A binder for this site has to satisfy a surface of mixed chemistry. The target, a DUF1579 domain-containing protein from Chitinophagaceae, presents strands, loops and a stretch of helix where nonpolar rings sit among charged side chains and backbone groups. Covering the greasy parts without stranding the polar ones is the problem facing an 80-residue helical minibinder.

Target sequence: MKYFLFVVLLFPLLLSAQNNKRPRCADQPVYRQFDFWVGDWEVFAPNGQKAGTSKVERLLDSCVLLENWQSVSGSSGKSFNTFNGAKAKWQQYWVDNSGGVTEYLNGRFENGAMIMETEKIPLPDQSFRIMRMTFTPLSKDKVRQHGESSTDNGKNWKTDFDLEYRRTK

Starting binder: DDERDERDADELERAFRAGDDARITELAQRAPGAIYLLAYRLAKSNPEDYRAFLRVMLERTTDEDARMFLRINLASAESS

Predicted complex (target, then binder):
């Protein structure tokens, strides 16, 4: 006598299709903050001597910048550079061909530069060192990499290296 | 070359301070590399000029790499 219409709603299928469009790192500005460093580079010391070459490449849809460093002295290294979304900070993991490891944390892009610092690194005399790198785009084809260290908890900084990257081609 | 980049950045700074929009637009098209060097100089010397420069240049720059740099730095500068 009376009929009740049961309508089955298939919303889960539509929601699943919409959820397949996650943003990739390449589409998010924060992951592009270090793009100025991408490329093939010859690298020079302040006196004009060549220090080495570097290739910096995007991996994983711009979620990673891979540094490939080769010095003129025969040493080499690689670094894995990421924006850590959970911390909202850039990080670098550096490894050299002698097994040296350096980890830069708290990386931030401000005032036209990428700035990263290590945690306190113990020295043999029981003091500590903090290292800081600052990458500054000086033009479309030049980047300054300024490396500094402090042994007084960031009150005073000494220059360890000051390099100019010059884009090839 | 390095000397040309410095000259282009100097000219861009003069155009920016004079409000010469036609000259700014011409330099942004011909010498987009000057944007980076002038941004670096202003960031070190005057935060208000830096922010104003980023806003002006974002409106007049078509080079996509330079536009990305400008958007990112403006967002950062506005948050401080």
């Amino acid at each position: 006598m009376k009929y009740f219409l049961f309508v089955v709603l298939l919303f889960p299928l539509l929601l699943s299709a919409q959820n397949n469009k996650r943003p990739r790192c390449a589409d998010q500005p924060v992951y592009r903050q270090f793009d100025f460093w991408v490329g093939d580079w010859e690298v020079f010391a302040p006196n004009g001597q060549k220090a080495g070459t570097s290739k910096v490449e995007r991996l994983l849809d711009s979620c990673v910048l891979l540094e490939n460093w080769q010095s003129v002295s025969g040493s080499s290294g690689k670094s894995f550079n990421t924006f850590n979304g959970a911390k909202a900070k850039w990080q670098q993991y550096w490894v050299d061909n002698s097994g040296g490891v350096t980890e830069y944390l708290n990386g931030r892009f401000e005032n036209g530069a990428m700035i990263m610092e290590t945690e306190k690194i113990p020295l043999p005399d029981q003091s500590f060192r903090i290292m800081r790198m600052t990458f500054t785009p000086l033009s479309k084809d030049k980047v300054r990499q300024h490396g500094e260290s402090s042994t007084d908890n960031g009150k005073n900084w000494k220059t360890d290296f000051d390099l100019e990257y010059r884009r090839t081609k | 070359d390095d000397e040309r980049d410095e000259r282009d950045a100097d000219e861009l700074e003069r155009a920016f301070r004079a409000g010469d929009d036609a000259r700014i637009t011409e330099l942004a098209q011909r010498a987009p590399g000057a944007i980076y060097l002038l941004a670096y100089r202003l960031a070190k010397s005057n935060p208000e000029d830096y922010r104003a420069f980023l806003r002006v240049m974002l409106e007049r720059t078509t080079d996509e790499d330079a536009r990305m740099f400008l958007r990112i730095n403006l967002a950062s500068a506005e948050s401080s």

Nothing here is measured in a lab: both the structures and the effect of each change are computed. Each mutant is compared with its parent, the best design up to that point.

## Mutant 1: positions 2 and 73

What does D2→M/N73→F do to the starting design?

Prediction: computed binding goes down. In the parent, D2 on helix 1 forms a salt bridge with the target's K142, while N73 on helix 5 rests on target F109 and hydrogen-bonds to the G112 backbone. Neither new side chain can reproduce those polar interactions, and the mutant has no reliable pose. Either change could be responsible.

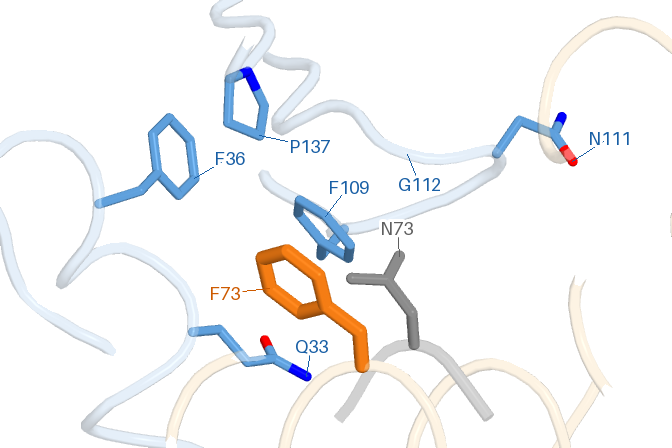
N73→F near target F109, N111 and G112, with the old side chain gray, the new one orange and target residues blue. Here and below, any dashes link polar atoms that lie close in one sampled model; the discussion ignores those that don't recur across predictions.

## Mutant 2: position 69

How does F69→W fare?

Prediction: binding is weaker. The binder's F69, on helix 5, lies against target F109 and P137, a nonpolar patch suited to an aromatic ring. Tryptophan is also aromatic but larger, and may not fit the way this parent docks. With no dependable model of the complex, that remains a guess.

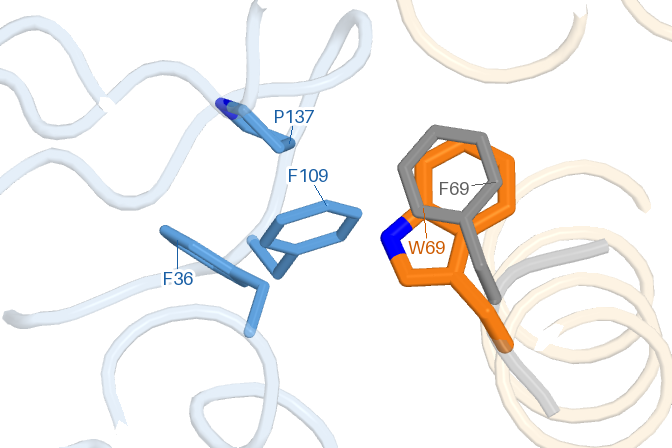
F69→W beside target F36, F109 and P137.

## Mutant 3: position 68

What happens with M68→E?

Prediction: the change is harmful. M68, on helix 5, leans on the target's R32. Glutamate might seem a natural partner for arginine, but the complex becomes uncertain. Perhaps methionine's nonpolar contact along the arginine is worth more than an opposite charge.

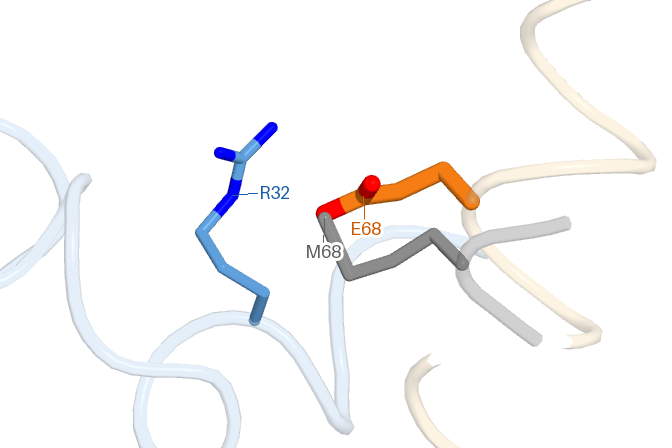
M68→E next to target R32.

## Mutant 4: position 40

What is the effect of Y40→Q?

Prediction: computed binding drops. From helix 3, Y40 covers target T136 and hydrogen-bonds to R144. Glutamine can form hydrogen bonds too, but lacks the ring and the reach, which may be why no clear binding arrangement emerges.

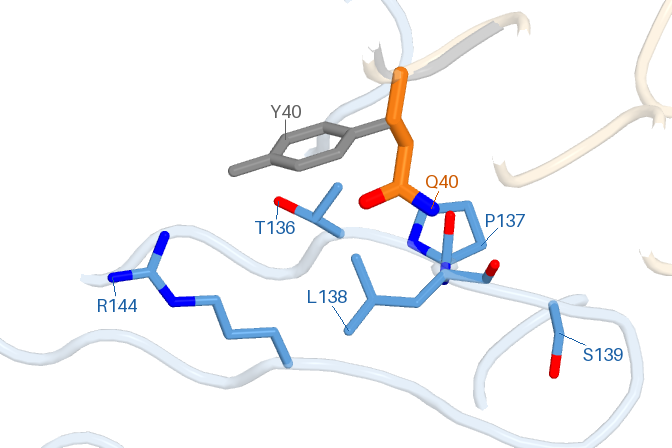
Y40→Q, laid onto the parent's pose, near target T136, L138 and R144.

## Mutant 5: positions 37 and 72

Where does L37→I/I72→M take the design?

Prediction: toward weaker binding. On helix 3, L37 makes a backbone-to-backbone hydrogen bond with target L138. On helix 5, I72 nestles against target R32, Q33 and F109. Both changes keep the nonpolar character, yet the mutant cannot be placed with confidence. Shape may matter, though the contacts do not say at which position.

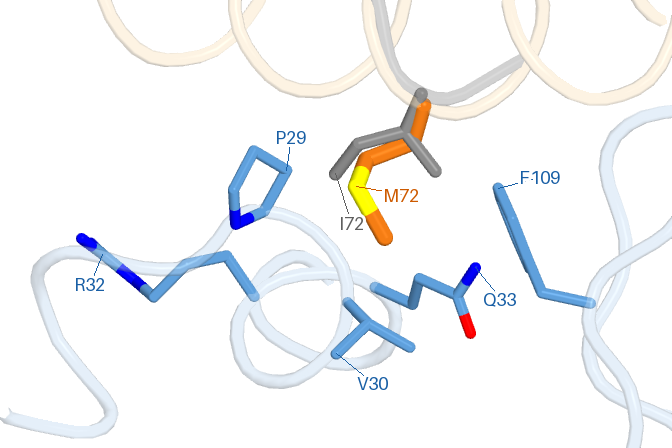
I72→M, laid onto the parent's pose, among target P29, R32, Q33 and F109.

## Mutant 6: positions 69 and 72

How do F69→W/I72→L behave together?

Prediction: the pair is harmful. These binder positions sit a helical turn apart and both touch target F109 in the parent. The mutant yields no trustworthy pose, as with the tryptophan alone, so leucine evidently does not rescue it here.

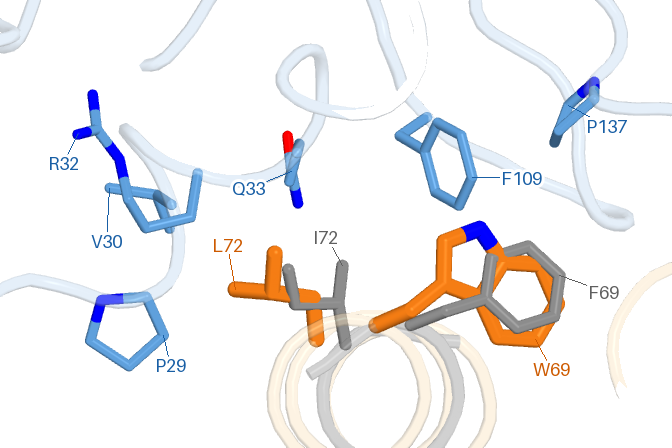
F69→W/I72→L with target R32, Q33, F109 and P137.

## Mutant 7: positions 40 and 72

What comes of Y40→F/I72→L?

Prediction: computed binding falls. Phenylalanine keeps the ring that covers target T136 but lacks the hydroxyl for R144, while leucine reshapes the contact with target R32, Q33 and F109. The docking is again uncertain. Together with the glutamine result, this hints that position 40 needs both ring and hydroxyl, although leucine could share the blame.

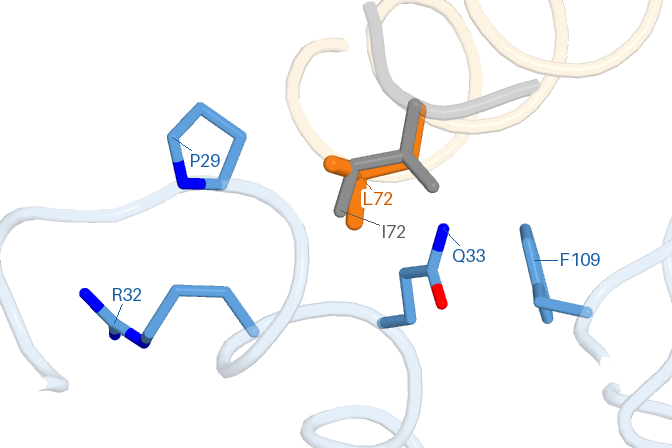
I72→L facing target P29, R32, Q33 and F109.

## Mutant 8: positions 73 and 76

What does N73→S/S76→D do?

Prediction: binding is much stronger, and this mutant becomes the parent. On helix 5, the smaller S73 only grazes target F109 and G112, giving up asparagine's hydrogen bond. Position 76 trades serine's bond to the F109 backbone for aspartate's bond to the N111 backbone, and now presses against F109 and E110. The binder's A43 loses its packing on N111.

A carboxylate is a good acceptor for a backbone NH, and the smaller neighbor may give it room, but this mutant cannot separate the two changes.

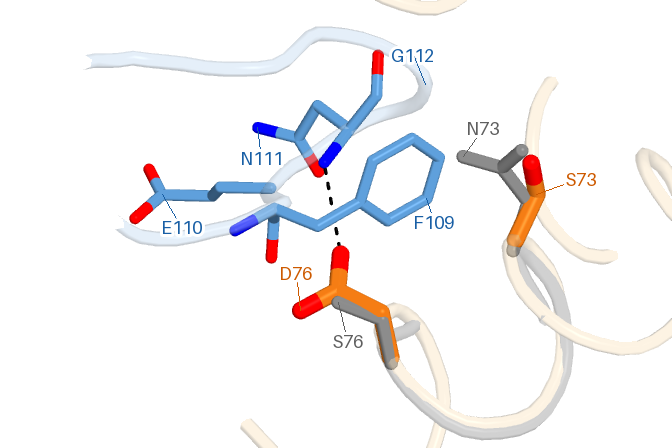
N73→S/S76→D along target F109, E110, N111 and G112.

## Mutant 9: position 72

What does I72→L do by itself?

Prediction: it is harmless, with binding about the same, and the parent stays. Isoleucine here touches target Q33 and F109. Leucine keeps Q33 and picks up P29 and R32 on the target's helix, but leaves F109, while the binder's L37 stops packing on target L138. The gains and losses seem to cancel.

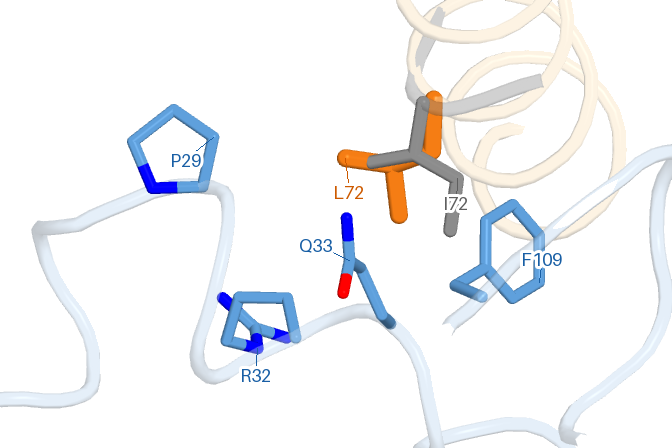
I72→L amid target P29, R32, Q33 and F109.

## Mutant 10: positions 50 and 69

How does Y50→V/F69→L turn out?

Prediction: computed binding goes down sharply. Y50, on helix 4, lies on target N111 and hydrogen-bonds to the G112 backbone, while F69 now covers G112 and P137. The smaller aliphatic side chains probably cannot span this surface, and no convincing pose remains. How the loss divides between them is unknown.

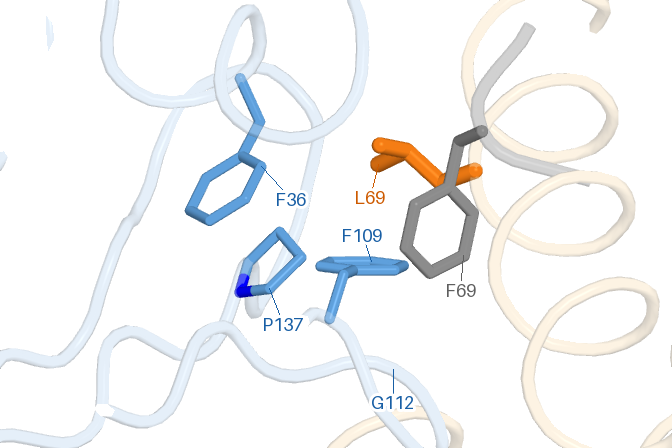
F69→L near target F36, F109, G112 and P137.

## Mutant 11: positions 16 and 50

What follows from F16→Y/Y50→F?

Prediction: binding is far weaker. Position 16, on helix 1, has no lasting target contact before or after. F50 still rests on target N111 but cannot bond to the G112 backbone, and the binder's L37 also loses its packing on target L138. The missing hydroxyl is the likeliest cause, though an indirect effect of Y16 is possible.

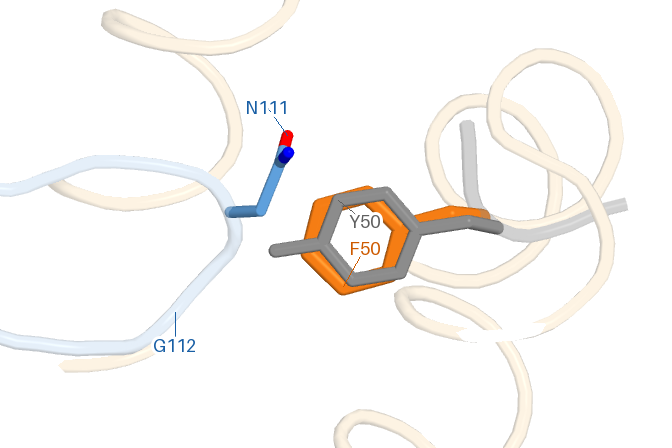
Y50→F beside target N111 and G112.

## Mutant 12: positions 5 and 43

What is the result of D5→E/A43→V?

Prediction: the pair is helpful, and both changes carry forward. On helix 1, D5 hardly reaches the target, whereas the longer E5 hydrogen-bonds to S139 and forms a salt bridge with K142. On helix 3, valine settles against target N111, which alanine only brushed. Elsewhere, binder I72 regains target R32, while L37 and Y50 lose their packing on L138 and N111. Both changes appear to close gaps, and either may supply the benefit.

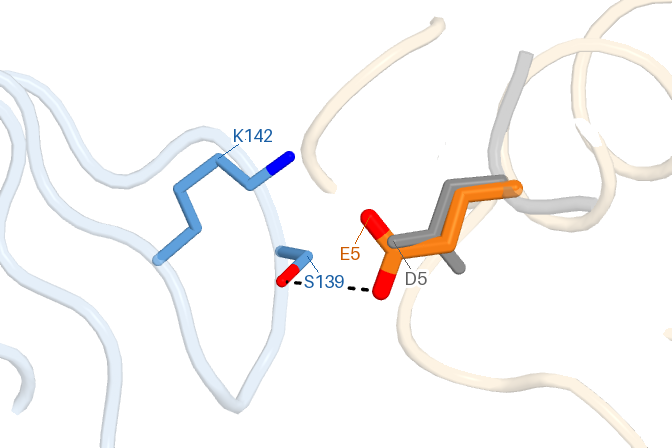
D5→E with target S139 and K142.

## Mutant 13: position 76

How does the parent respond to D76→A?

Prediction: computed binding plunges. Aspartate contacts target E110 and hydrogen-bonds to the N111 backbone, but alanine merely skims F109. This lone change shows that the model depends heavily on D76, probably through that backbone bond, even with an acidic target residue next door.

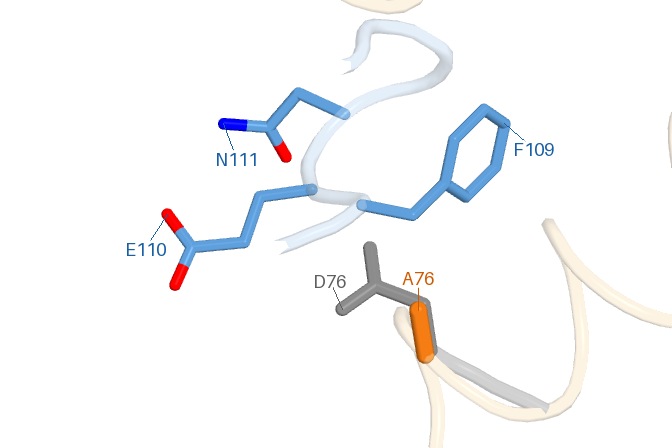
D76→A near target F109, E110 and N111.

## Mutant 14: positions 63 and 69

What about D63→W/F69→N?

Prediction: the combination is very harmful. D63, in a binder loop, forms a salt bridge with target K140, and F69 covers target F109, G112 and P137. The mutant removes the charge from one and puts a small polar group in place of the other's ring. Either mismatch could explain why it has no credible pose.

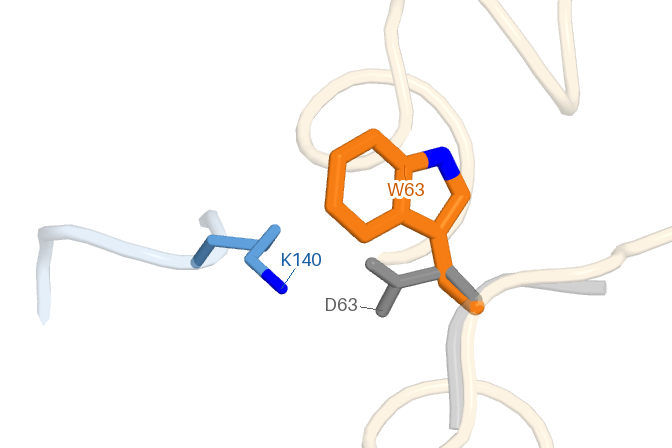
D63→W, laid onto the parent's pose, next to target K140.

## Mutant 15: position 72

What does I72→L do in the current parent?

Prediction: computed binding goes up, and leucine is kept. It retains isoleucine's contacts with target R32, Q33 and F109 and adds P29. The binder's Y40 also recovers its hydrogen bond to target R144. In mutant 9, leucine reached P29 but let go of F109. Holding both may be why the same change now pays.

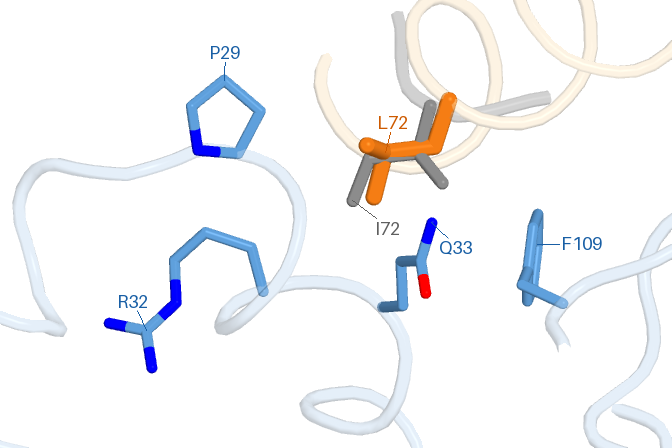
I72→L surrounded by target P29, R32, Q33 and F109.

## Mutant 16: positions 69 and 80

How does F69→W/S80→R compare?

Prediction: binding is stronger, giving a new parent. W69 covers target F109, G112 and P137 as phenylalanine did, and its ring NH can donate the new hydrogen bond to the G112 backbone. At the binder's C-terminus, R80 hydrogen-bonds to target N111, where serine had no stable contact. Binder Y50 packs against N111 again.

Tryptophan was predicted to be harmful in the starting design. The intervening changes, perhaps the smaller S73, may have made room for it, though the gain could also come from R80.

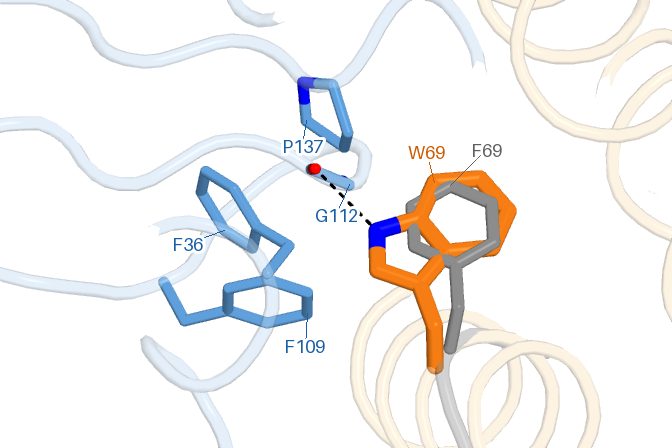
F69→W against target F36, F109, G112 and P137.

## Mutant 17: positions 37 and 72

What happens with L37→E/L72→S?

Prediction: binding is much weaker. Binder L37 makes only glancing contact with target L138, while L72 spans target P29, R32, Q33 and F109. Serine is probably too small and polar to fill that space, and glutamate brings a charge near a leucine. The model finds no reliable pose, and neither change can be singled out.

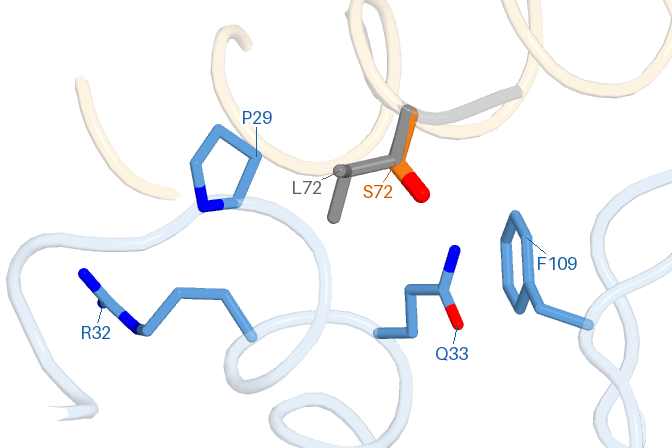
L72→S, laid onto the parent's pose, among target P29, R32, Q33 and F109.

## What this target wants

The best design is mutant 16, whose modelled interface is confident and whose predicted binding is far stronger than the start's. It carries D5→E/A43→V/F69→W/I72→L/N73→S/S76→D/S80→R.

Final binder: DDEREERDADELERAFRAGDDARITELAQRAPGAIYLLAYRLVKSNPEDYRAFLRVMLERTTDEDARMWLRLSLADAESR

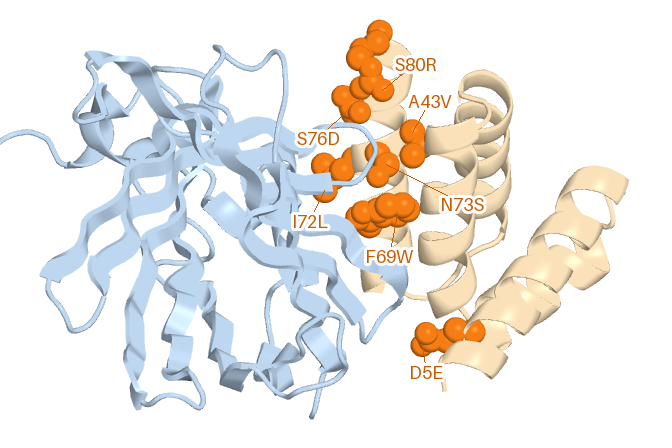
The final complex, with the target pale blue, the binder pale orange and side chains that differ from the start as orange spheres.

The predictions favor a nonpolar center on the binder's helix 5: methionine at 68 against target R32, a large aromatic at 69 over F109 and P137, and leucine at 72 between F109 and the target's helix. Tryptophan at 69 and leucine at 72 help only in later parents, so both need judging in context.

They also favor hydrogen bonds to the backbone of the target's N111 and G112 loop. Aspartate at binder position 76 has the clearest support, with tyrosine at 50 close behind. Serine at 73, valine at 43 and arginine at 80 belong to the favored arrangement, though none is tested alone.

Along the target's strands, the best model lays binder Y36 over P137 through K140 and uses Y40 to cover T136 and reach R144. Acidic binder residues at 2, 5 and 63 pair with target K142 and K140.

The predictions argue against trimming D76, removing either tyrosine's hydroxyl at 40 or 50, or charging position 68. With less certainty, since the changes come in pairs, they also discourage shrinking 69 or 72, placing a bulky ring at 73, and giving up the acids that face the target's lysines.